A phenylalanine on a β-strand marked the middle of this site, with other aromatic rings lying beside it on the sheet and in an adjoining loop. The target was an HNH endonuclease, possibly just one domain of it, and the binder was a nanobody of 121 residues. All structures and outcomes here were computed, and none was measured.

Target sequence: MTALTFFDTISCIEIKEIQMEKYNVKLMNNEKGYLNSFKNELGEKFLFLGFKEERNNFKSEFTKEEIKAIDERYLEFIEEI

Starting nanobody: EVQLVESGGGLVQAGGSLRLSCAASGRTFTFVAMGWFRQAPGKERTFVARIDILGGSTYYADSVKGRFTISRDNAKNTVYLQMNSLKPEDTAIYYCAANVVLEDYEVKYYWGQGTQVTVSS

Predicted complex (target, then binder):
């Protein structure tokens, strides 16, 4: 096995793991206590607390990488889907 | 529906300070961001400052950085704009604005009626 084949294998595994693992982030103890995000028509990203389930164009399921990019402290509040 | 009520405008001499308040009221909504825009006579409405409700990040127009501070009352749906070192070019009608998510998940922008700020030389 060449070094090139080894690197291709590792890259594939990393991409697959990022794409498959998602979490909810619960910041308040009520039904609308879950982190949600949306983008406006200008591409600006906004955050709000809303329902656990994704509705409309709102995102409520995040990978750990996405959560870290928002605020690493939110990793303490993740819930498996 | 959301109602925004500004207060704190008035006449002040250059170098002075004013504090604007914006109280938001209504039911069945979640605030995303609140902020301030201003409109000088004969000009378009321009951005002044914004605070994101979740996370508390603040943003300012270059023309007001270091002089104006946006903040919110954690216990109320109220934001403030502390305006220091005021200049005649800060003379404008100041509008509070809010970006909200309604109970049906419609995203809307609301504007207040505006409050006049006049800075004399």
């Amino acid at each position: 096995m060449t070094a090139l084949t080894f690197f291709d294998t590792i890259s594939c595994i990393e991409i697959k793991e990022i794409q498959m693992e998602k979490y909810n982030v619960k910041l308040m103890n009520n039904e609308k206590g879950y982190l949600n995000s949306f983008k406006n028509e200008l591409g600006e990203k906004f955050l709000f607390l809303g329902f656990k389930e994704e509705r409309n164009n709102f995102k409520s399921e995040f990978t750990k990488e996405e959560i870290k990019a928002i605020d690493e402290r939110y990793l303490e509040f993740i819930e498996e889907i | 529906e959301v109602q925004l009520v500004e207060s704190g405008g008035g006449l002040v001499q250059a170098g002075g300070s004013l504090r604007l308040s914006c109280a938001a009221s209504g039911r069945t909504f979640t605030f995303v961001a609140m902020g301030w825009f201003r409109q000088a006579p004969g000009k378009e409405r321009t951005f002044v400052a914004r605070i994101d409700i979740l996370g508390g990040s603040t943003y300012y127009a270059d023309s007001v950085k270091g002089r104006f501070t946006i903040s919110r009352d954690n216990a109320k749906n109220t934001v403030y704009l502390q305006m220091n070192s005021l200049k005649p070019e800060d003379t404008a009608i100041y509008y509070c604005a809010a970006n909200v998510v309604l109970e049906d998940y419609e995203v809307k922008y609301y504007w207040g009626q505006g409050t006049q700020v006049t800075v004399s030389s």

Residues are numbered sequentially along each chain, without an antibody numbering scheme. In the starting model, that central phenylalanine, target F48, met binder T30 from CDR1, L54 from CDR2, and V101 and Y105 from CDR3. Binder V32 rested on target F38 and F46, R50 on F46, and V107 on F38 and F58. Each step made substitutions in the baseline, meaning the best design up to that point, and was judged against it.

The first step was R50L, and the predicted outcome was a loss of affinity. Binder R50, in CDR2, had lain against the ring of target F46, close to the acidic E44. Leucine could offer the ring a nonpolar surface, but it lacked arginine's reach and charge, either of which may have mattered. The variant could not be placed on the target with confidence, so its contacts were unknown.

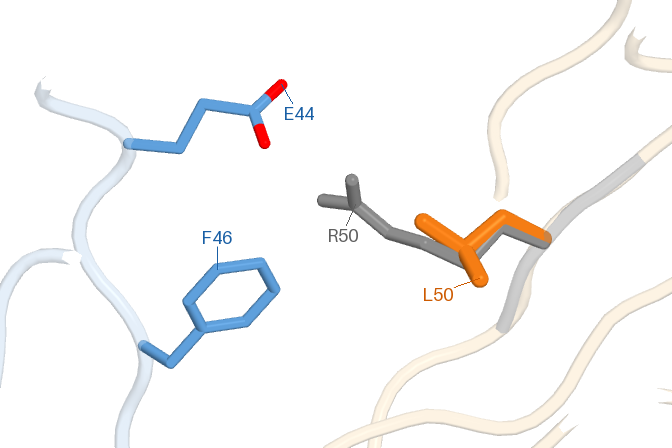
R50L laid onto the baseline pose near target E44 and F46, with the old side chain gray, the new one orange and target residues blue. The close-ups each come from a single predicted structure, whose polar contacts are dashed; only those that persist from model to model count as bonds in the text.

Carrying Y105N, the nanobody was probably a weaker binder than the baseline. The CDR3 tyrosine had nestled among target F48, F51, R55 and F58, donating or accepting a hydrogen bond at the backbone of F51 while its own backbone bonded to N56. No reliable pose emerged with asparagine, which was presumably too small and polar to fill that aromatic niche.

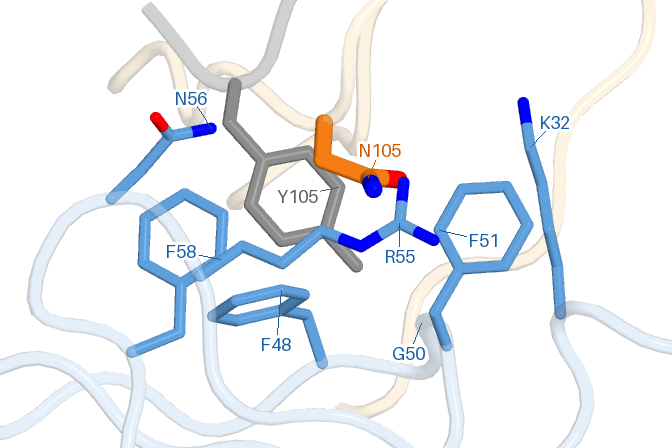
Y105N with target F48, F51, R55, N56 and F58.

Given N99D/Y105W, the binder was likewise expected to bind worse. Binder N99, in CDR3, had only grazed target F38 and F46. Aspartate would bring a charge toward those rings, while tryptophan would keep position 105 aromatic but change its shape and remove the hydroxyl. The pose was uncertain, and either substitution could have been responsible.

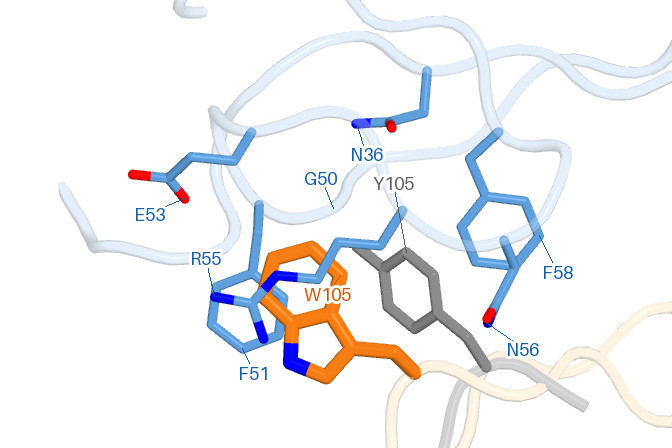
Y105W with target F51, R55, N56 and F58.

For R50S/V101S, the computation gave weaker binding. Binder R50 had covered target F46, and V101 had sat against F48 and F58. Two small polar serines would plausibly leave these rings exposed, although the model settled on no pose that could show it or separate the two effects.

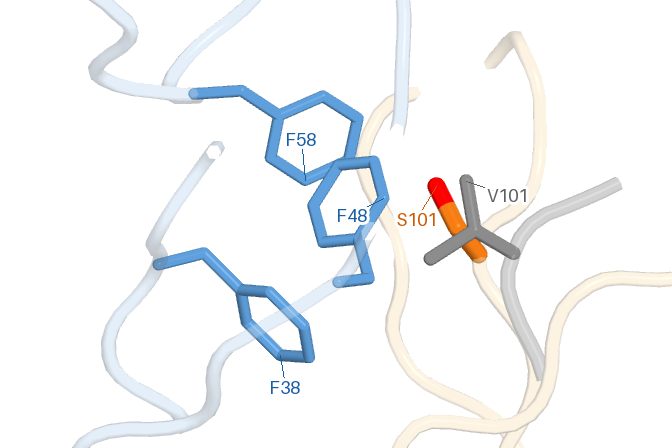
V101S laid onto the baseline pose, with target F38, F48 and F58.

D104E was predicted to reduce affinity. Binder D104, in CDR3, had merely brushed target N56, and glutamate kept its charge while adding one methylene. The variant had no dependable placement, and so faint an original contact did not explain the loss.

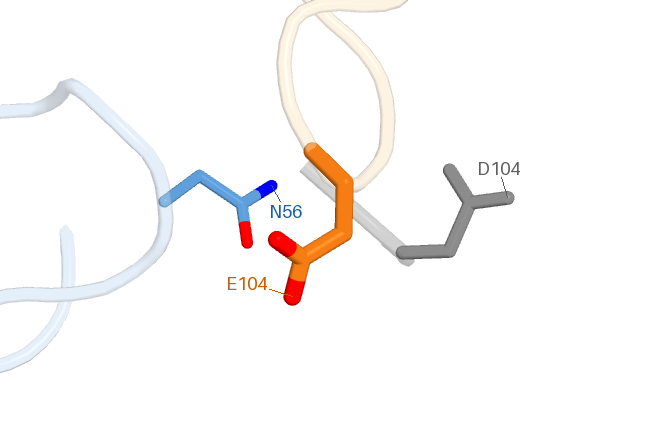
D104E laid onto the baseline pose beside target N56.

The T30L variant lost affinity in the prediction. Binder T30 had rested on target F48. Leucine would ordinarily suit a phenylalanine neighbor, yet the complex became uncertain, suggesting that the space or the shape of CDR1 favored the shorter, β-branched threonine.

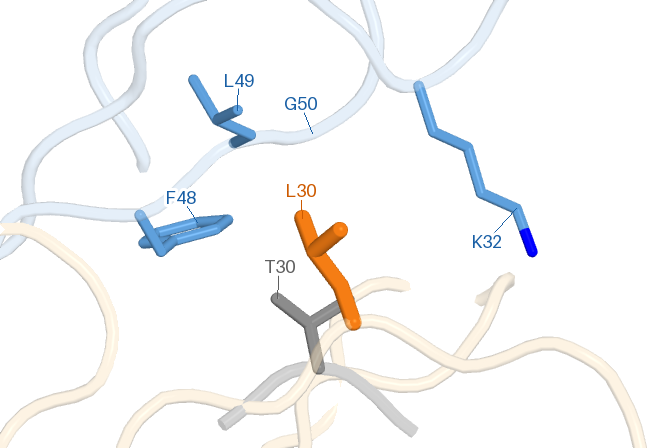
T30L with target K32, F48, L49 and G50.

Next came L54F/Y105G, with a predicted drop in affinity. Binder L54 had lain along target L47, F48 and L49, where a rigid ring might fit less easily. Glycine removed the entire side chain that had filled the niche by F51 and F58. No trustworthy pose resulted, and the loss could not be apportioned.

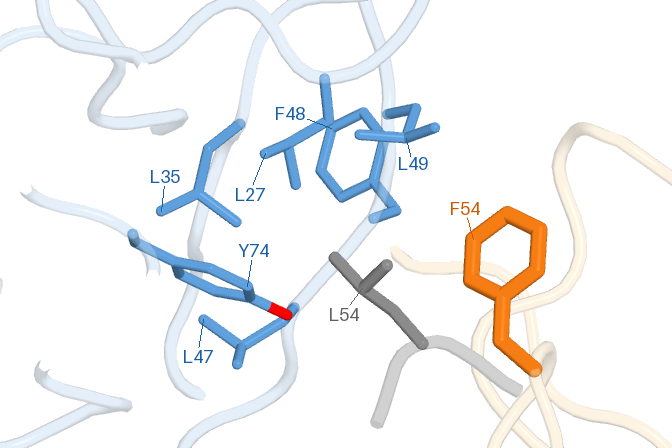
L54F laid onto the baseline pose, with target L47, F48, L49 and Y74.

With R50F/Y109G, the nanobody was probably weaker than the baseline, which was still the starting design. Phenylalanine might have stacked on target F46, but like leucine and serine it gave up arginine's charge. Binder Y109, in CDR3, had made only glancing contact with target N40, though it could also have supported its own loop. Without a credible pose, both explanations stayed open.

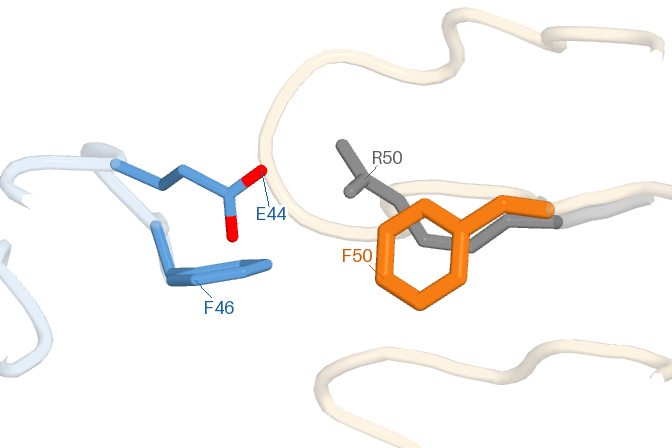
R50F laid onto the baseline pose near target E44 and F46.

Once given S57R, the binder was expected to bind far better, and this became the baseline. Neither serine nor arginine at this CDR2 position kept a steady contact with the target, so the contacts did not account for the gain. An effect on loop conformation or long-range electrostatics was possible.

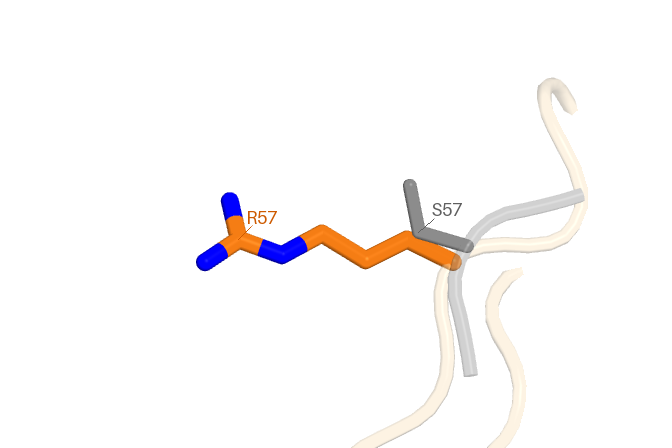
S57R, with no target residue near enough to be drawn.

Computed binding for D52W was much weaker. Binder D52, in CDR2, had just skimmed target F46. Tryptophan offered that ring an aromatic partner, but the variant could not be positioned reliably. The indole may have been too bulky, or the aspartate may have helped to shape the loop.

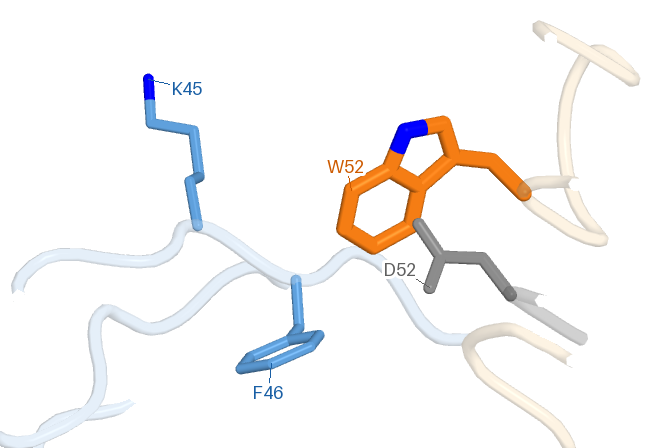
D52W with target K45 and F46.

T30L, tried again on the baseline containing R57, was predicted to reduce affinity sharply. Threonine's contact with target F48 once more gave way to an unresolved pose. Seeing this in two backgrounds strengthened the inference that leucine fitted the position poorly.

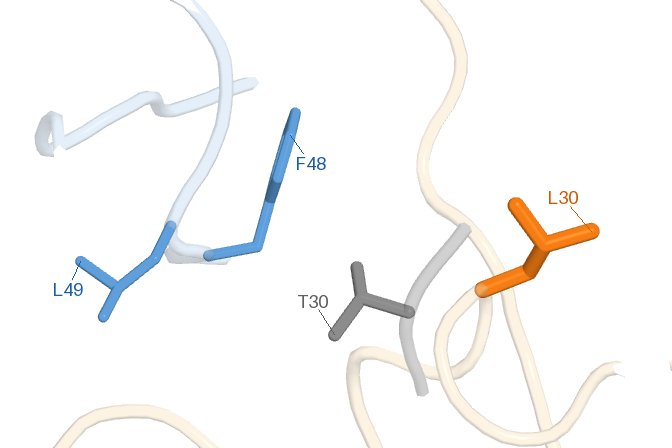
T30L laid onto the baseline pose, with target F48 and L49.

The N99L/L102T variant gained predicted affinity and was carried forward. Where binder N99 had only grazed target F38 and F46, leucine settled against F46. Binder V32 also reached F48, and V101 reached F38, as though the loops had seated more closely on the sheet. Position 102, in CDR3, made no lasting target contact before or after. A nonpolar side chain meeting a ring was the more visible explanation, but leucine was never tested alone.

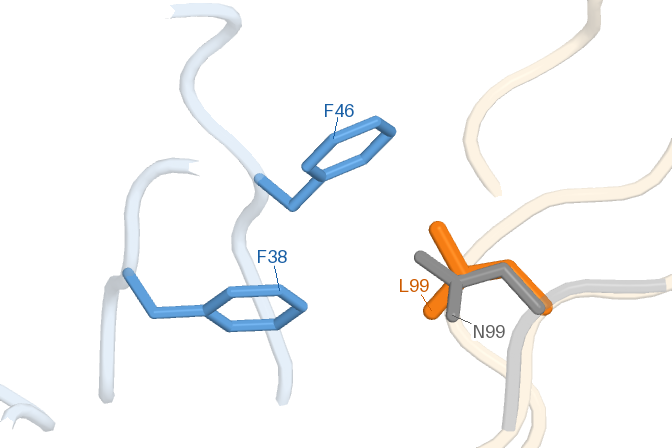
N99L with target F38 and F46.

For L99A/V101F, the predicted outcome was a large loss of affinity. Alanine shortened the side chain that had reached target F46, while phenylalanine enlarged a valine already surrounded by F38, F48 and F58. A gap at one position, crowding at the other, or both could explain why no convincing pose was found.

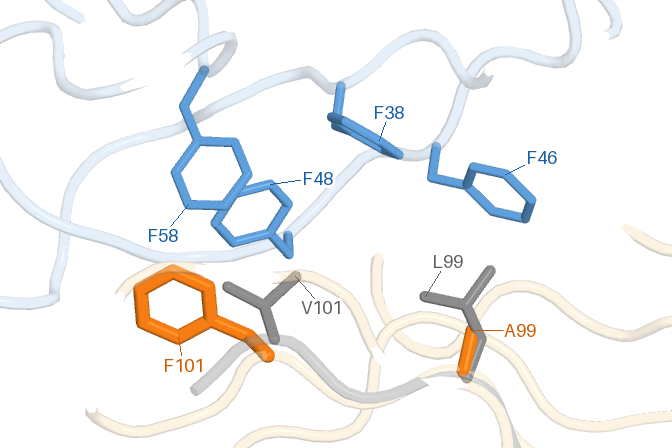
L99A/V101F with target F38, F46, F48 and F58.

Carrying Y105R, the nanobody was probably a far weaker binder than the baseline. It adopted a different pose, in which the arginine lay against target F38, N57 and F58 and hydrogen-bonded to the backbones of N56 and N57. Tyrosine's contacts with F48, F51 and R55 were gone. The new polar bonds apparently could not replace a ring seated in that niche, where target R55 might also have repelled a positive charge.

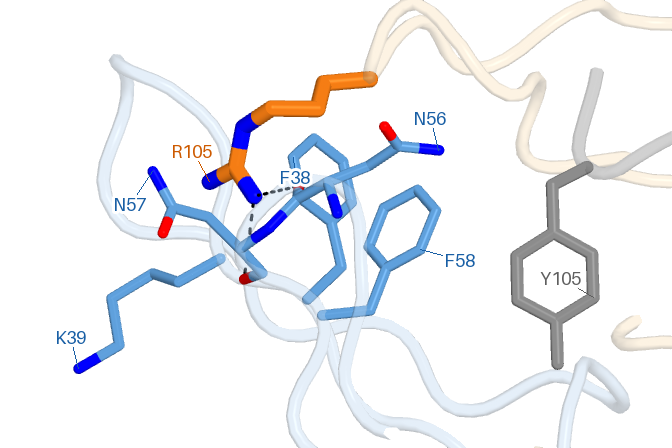
Y105R with target F38, N56, N57 and F58, the baseline binder being laid onto the variant's pose.

Given G55L/V107T, the binder was expected to bind better, and both substitutions entered the baseline. Binder G55, in CDR2, had made no steady contact, whereas leucine reached target L47, D71 and Y74, extending the interface from the sheet toward a helix. Binder R57 now formed a hydrogen bond to the backbone of target I70. In CDR3, threonine, similar in shape to valine, preserved the contacts with F38 and F58. The added surface at position 55 was the likelier cause, though the pairing left that unproven.

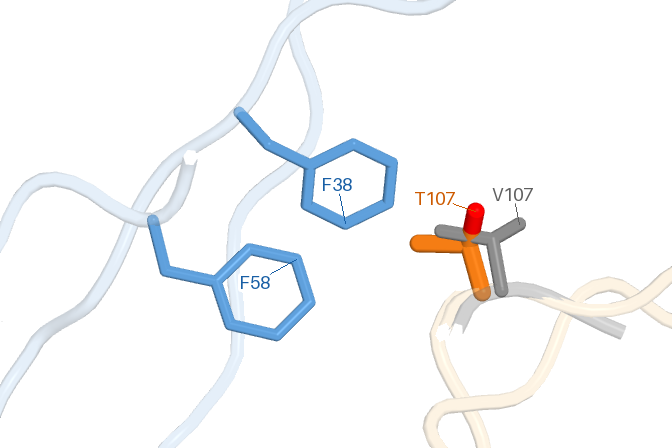
V107T with target F38 and F58.

L54P/L55W gave far weaker computed binding. Proline only brushed target L47 and F48, where binder L54 had lain firmly along L47 to L49. Tryptophan spread over L35 and L47 to L49 and hydrogen-bonded to Y74, but lost leucine's contact with D71. Binder Y109 gained a hydrogen bond to target N40, while a salt bridge that the baseline made between binder R50 and target E44 disappeared. The new contacts seemingly failed to compensate for a disturbed CDR2.

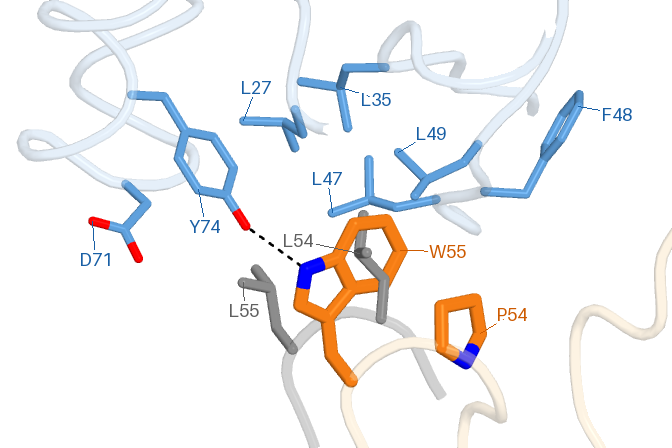
L54P/L55W with target L35, L47, F48, L49, D71 and Y74.

L54G/Y105L was predicted to reduce affinity severely. Glycine lost hold of the target's L47 to L49 strand. Leucine at 105 kept contact with F51 and the backbone bond to N56, but gave up F48, R55, F58 and the bond to the F51 backbone. Binder V32 also left target F38, binder L55 left D71, and R50 traded its E44 salt bridge for a hydrogen bond to the K45 backbone. Binder Y109 again bonded to target N40. Shrinking both side chains had probably loosened the whole interface.

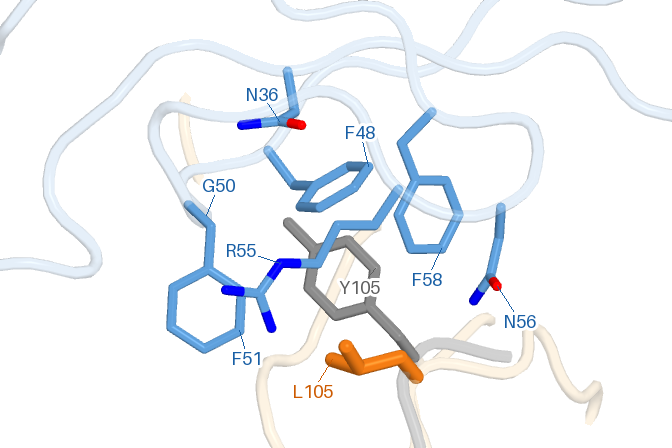
Y105L with target F48, F51, R55, N56 and F58.

The R57T/T102D variant roughly kept its predicted affinity, and the baseline was retained. Threonine lost binder R57's hydrogen bond to the target I70 backbone, while position 102 remained out of steady contact. Unless the substitutions offset each other, that bond contributed little, and the earlier gain from S57R remained unexplained.

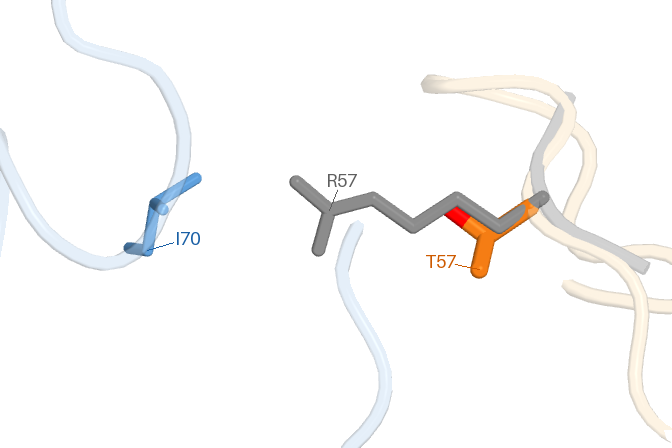
R57T beside target I70.

The best design therefore carried G55L/S57R/N99L/L102T/V107T. It was predicted to bind far better than the start, with a confidently modelled interface that also placed binder F29 against target K32 and F51, and binder A33 against F46.

Final nanobody: EVQLVESGGGLVQAGGSLRLSCAASGRTFTFVAMGWFRQAPGKERTFVARIDILLGRTYYADSVKGRFTISRDNAKNTVYLQMNSLKPEDTAIYYCAALVVTEDYETKYYWGQGTQVTVSS

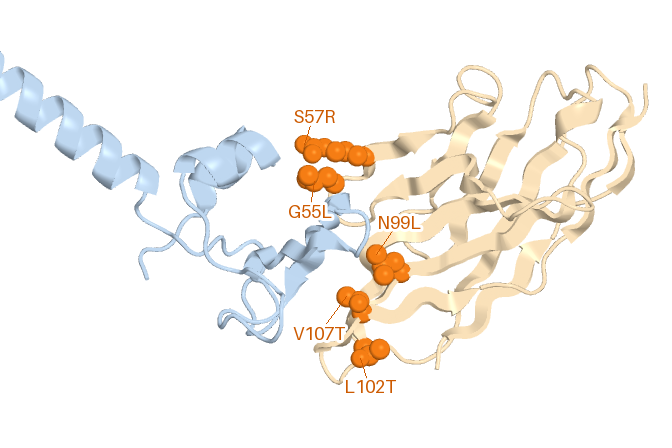
The final complex, with the target pale blue, the binder pale orange and side chains that differ from the start as orange spheres.

For this target, the predictions favored covering F38, F46, F48 and F58 with compact, largely nonpolar side chains: threonine at binder position 30, valine at 32 and 101, leucine at 99, and threonine or valine at 107. They favored tyrosine at 105, combining a ring with a hydrogen bond to the target F51 backbone, and arginine at 50, lying on F46 within reach of E44. The best model had leucines at 54 and 55, following the L47 to L49 strand and reaching toward Y74, although these preferences, like those at 99, 101 and 107, rested on paired substitutions. Arginine at 57 was favored over serine for unclear reasons, and position 102 appeared tolerant. The predictions argued against replacing R50 or Y105, against shrinking the side chains that covered the sheet, and against added bulk at 30, 52 and probably 101. Even lengthening the peripheral D104 was disfavored, and extra hydrogen bonds did not rescue variants that had given up their close fit on the target's aromatic surface.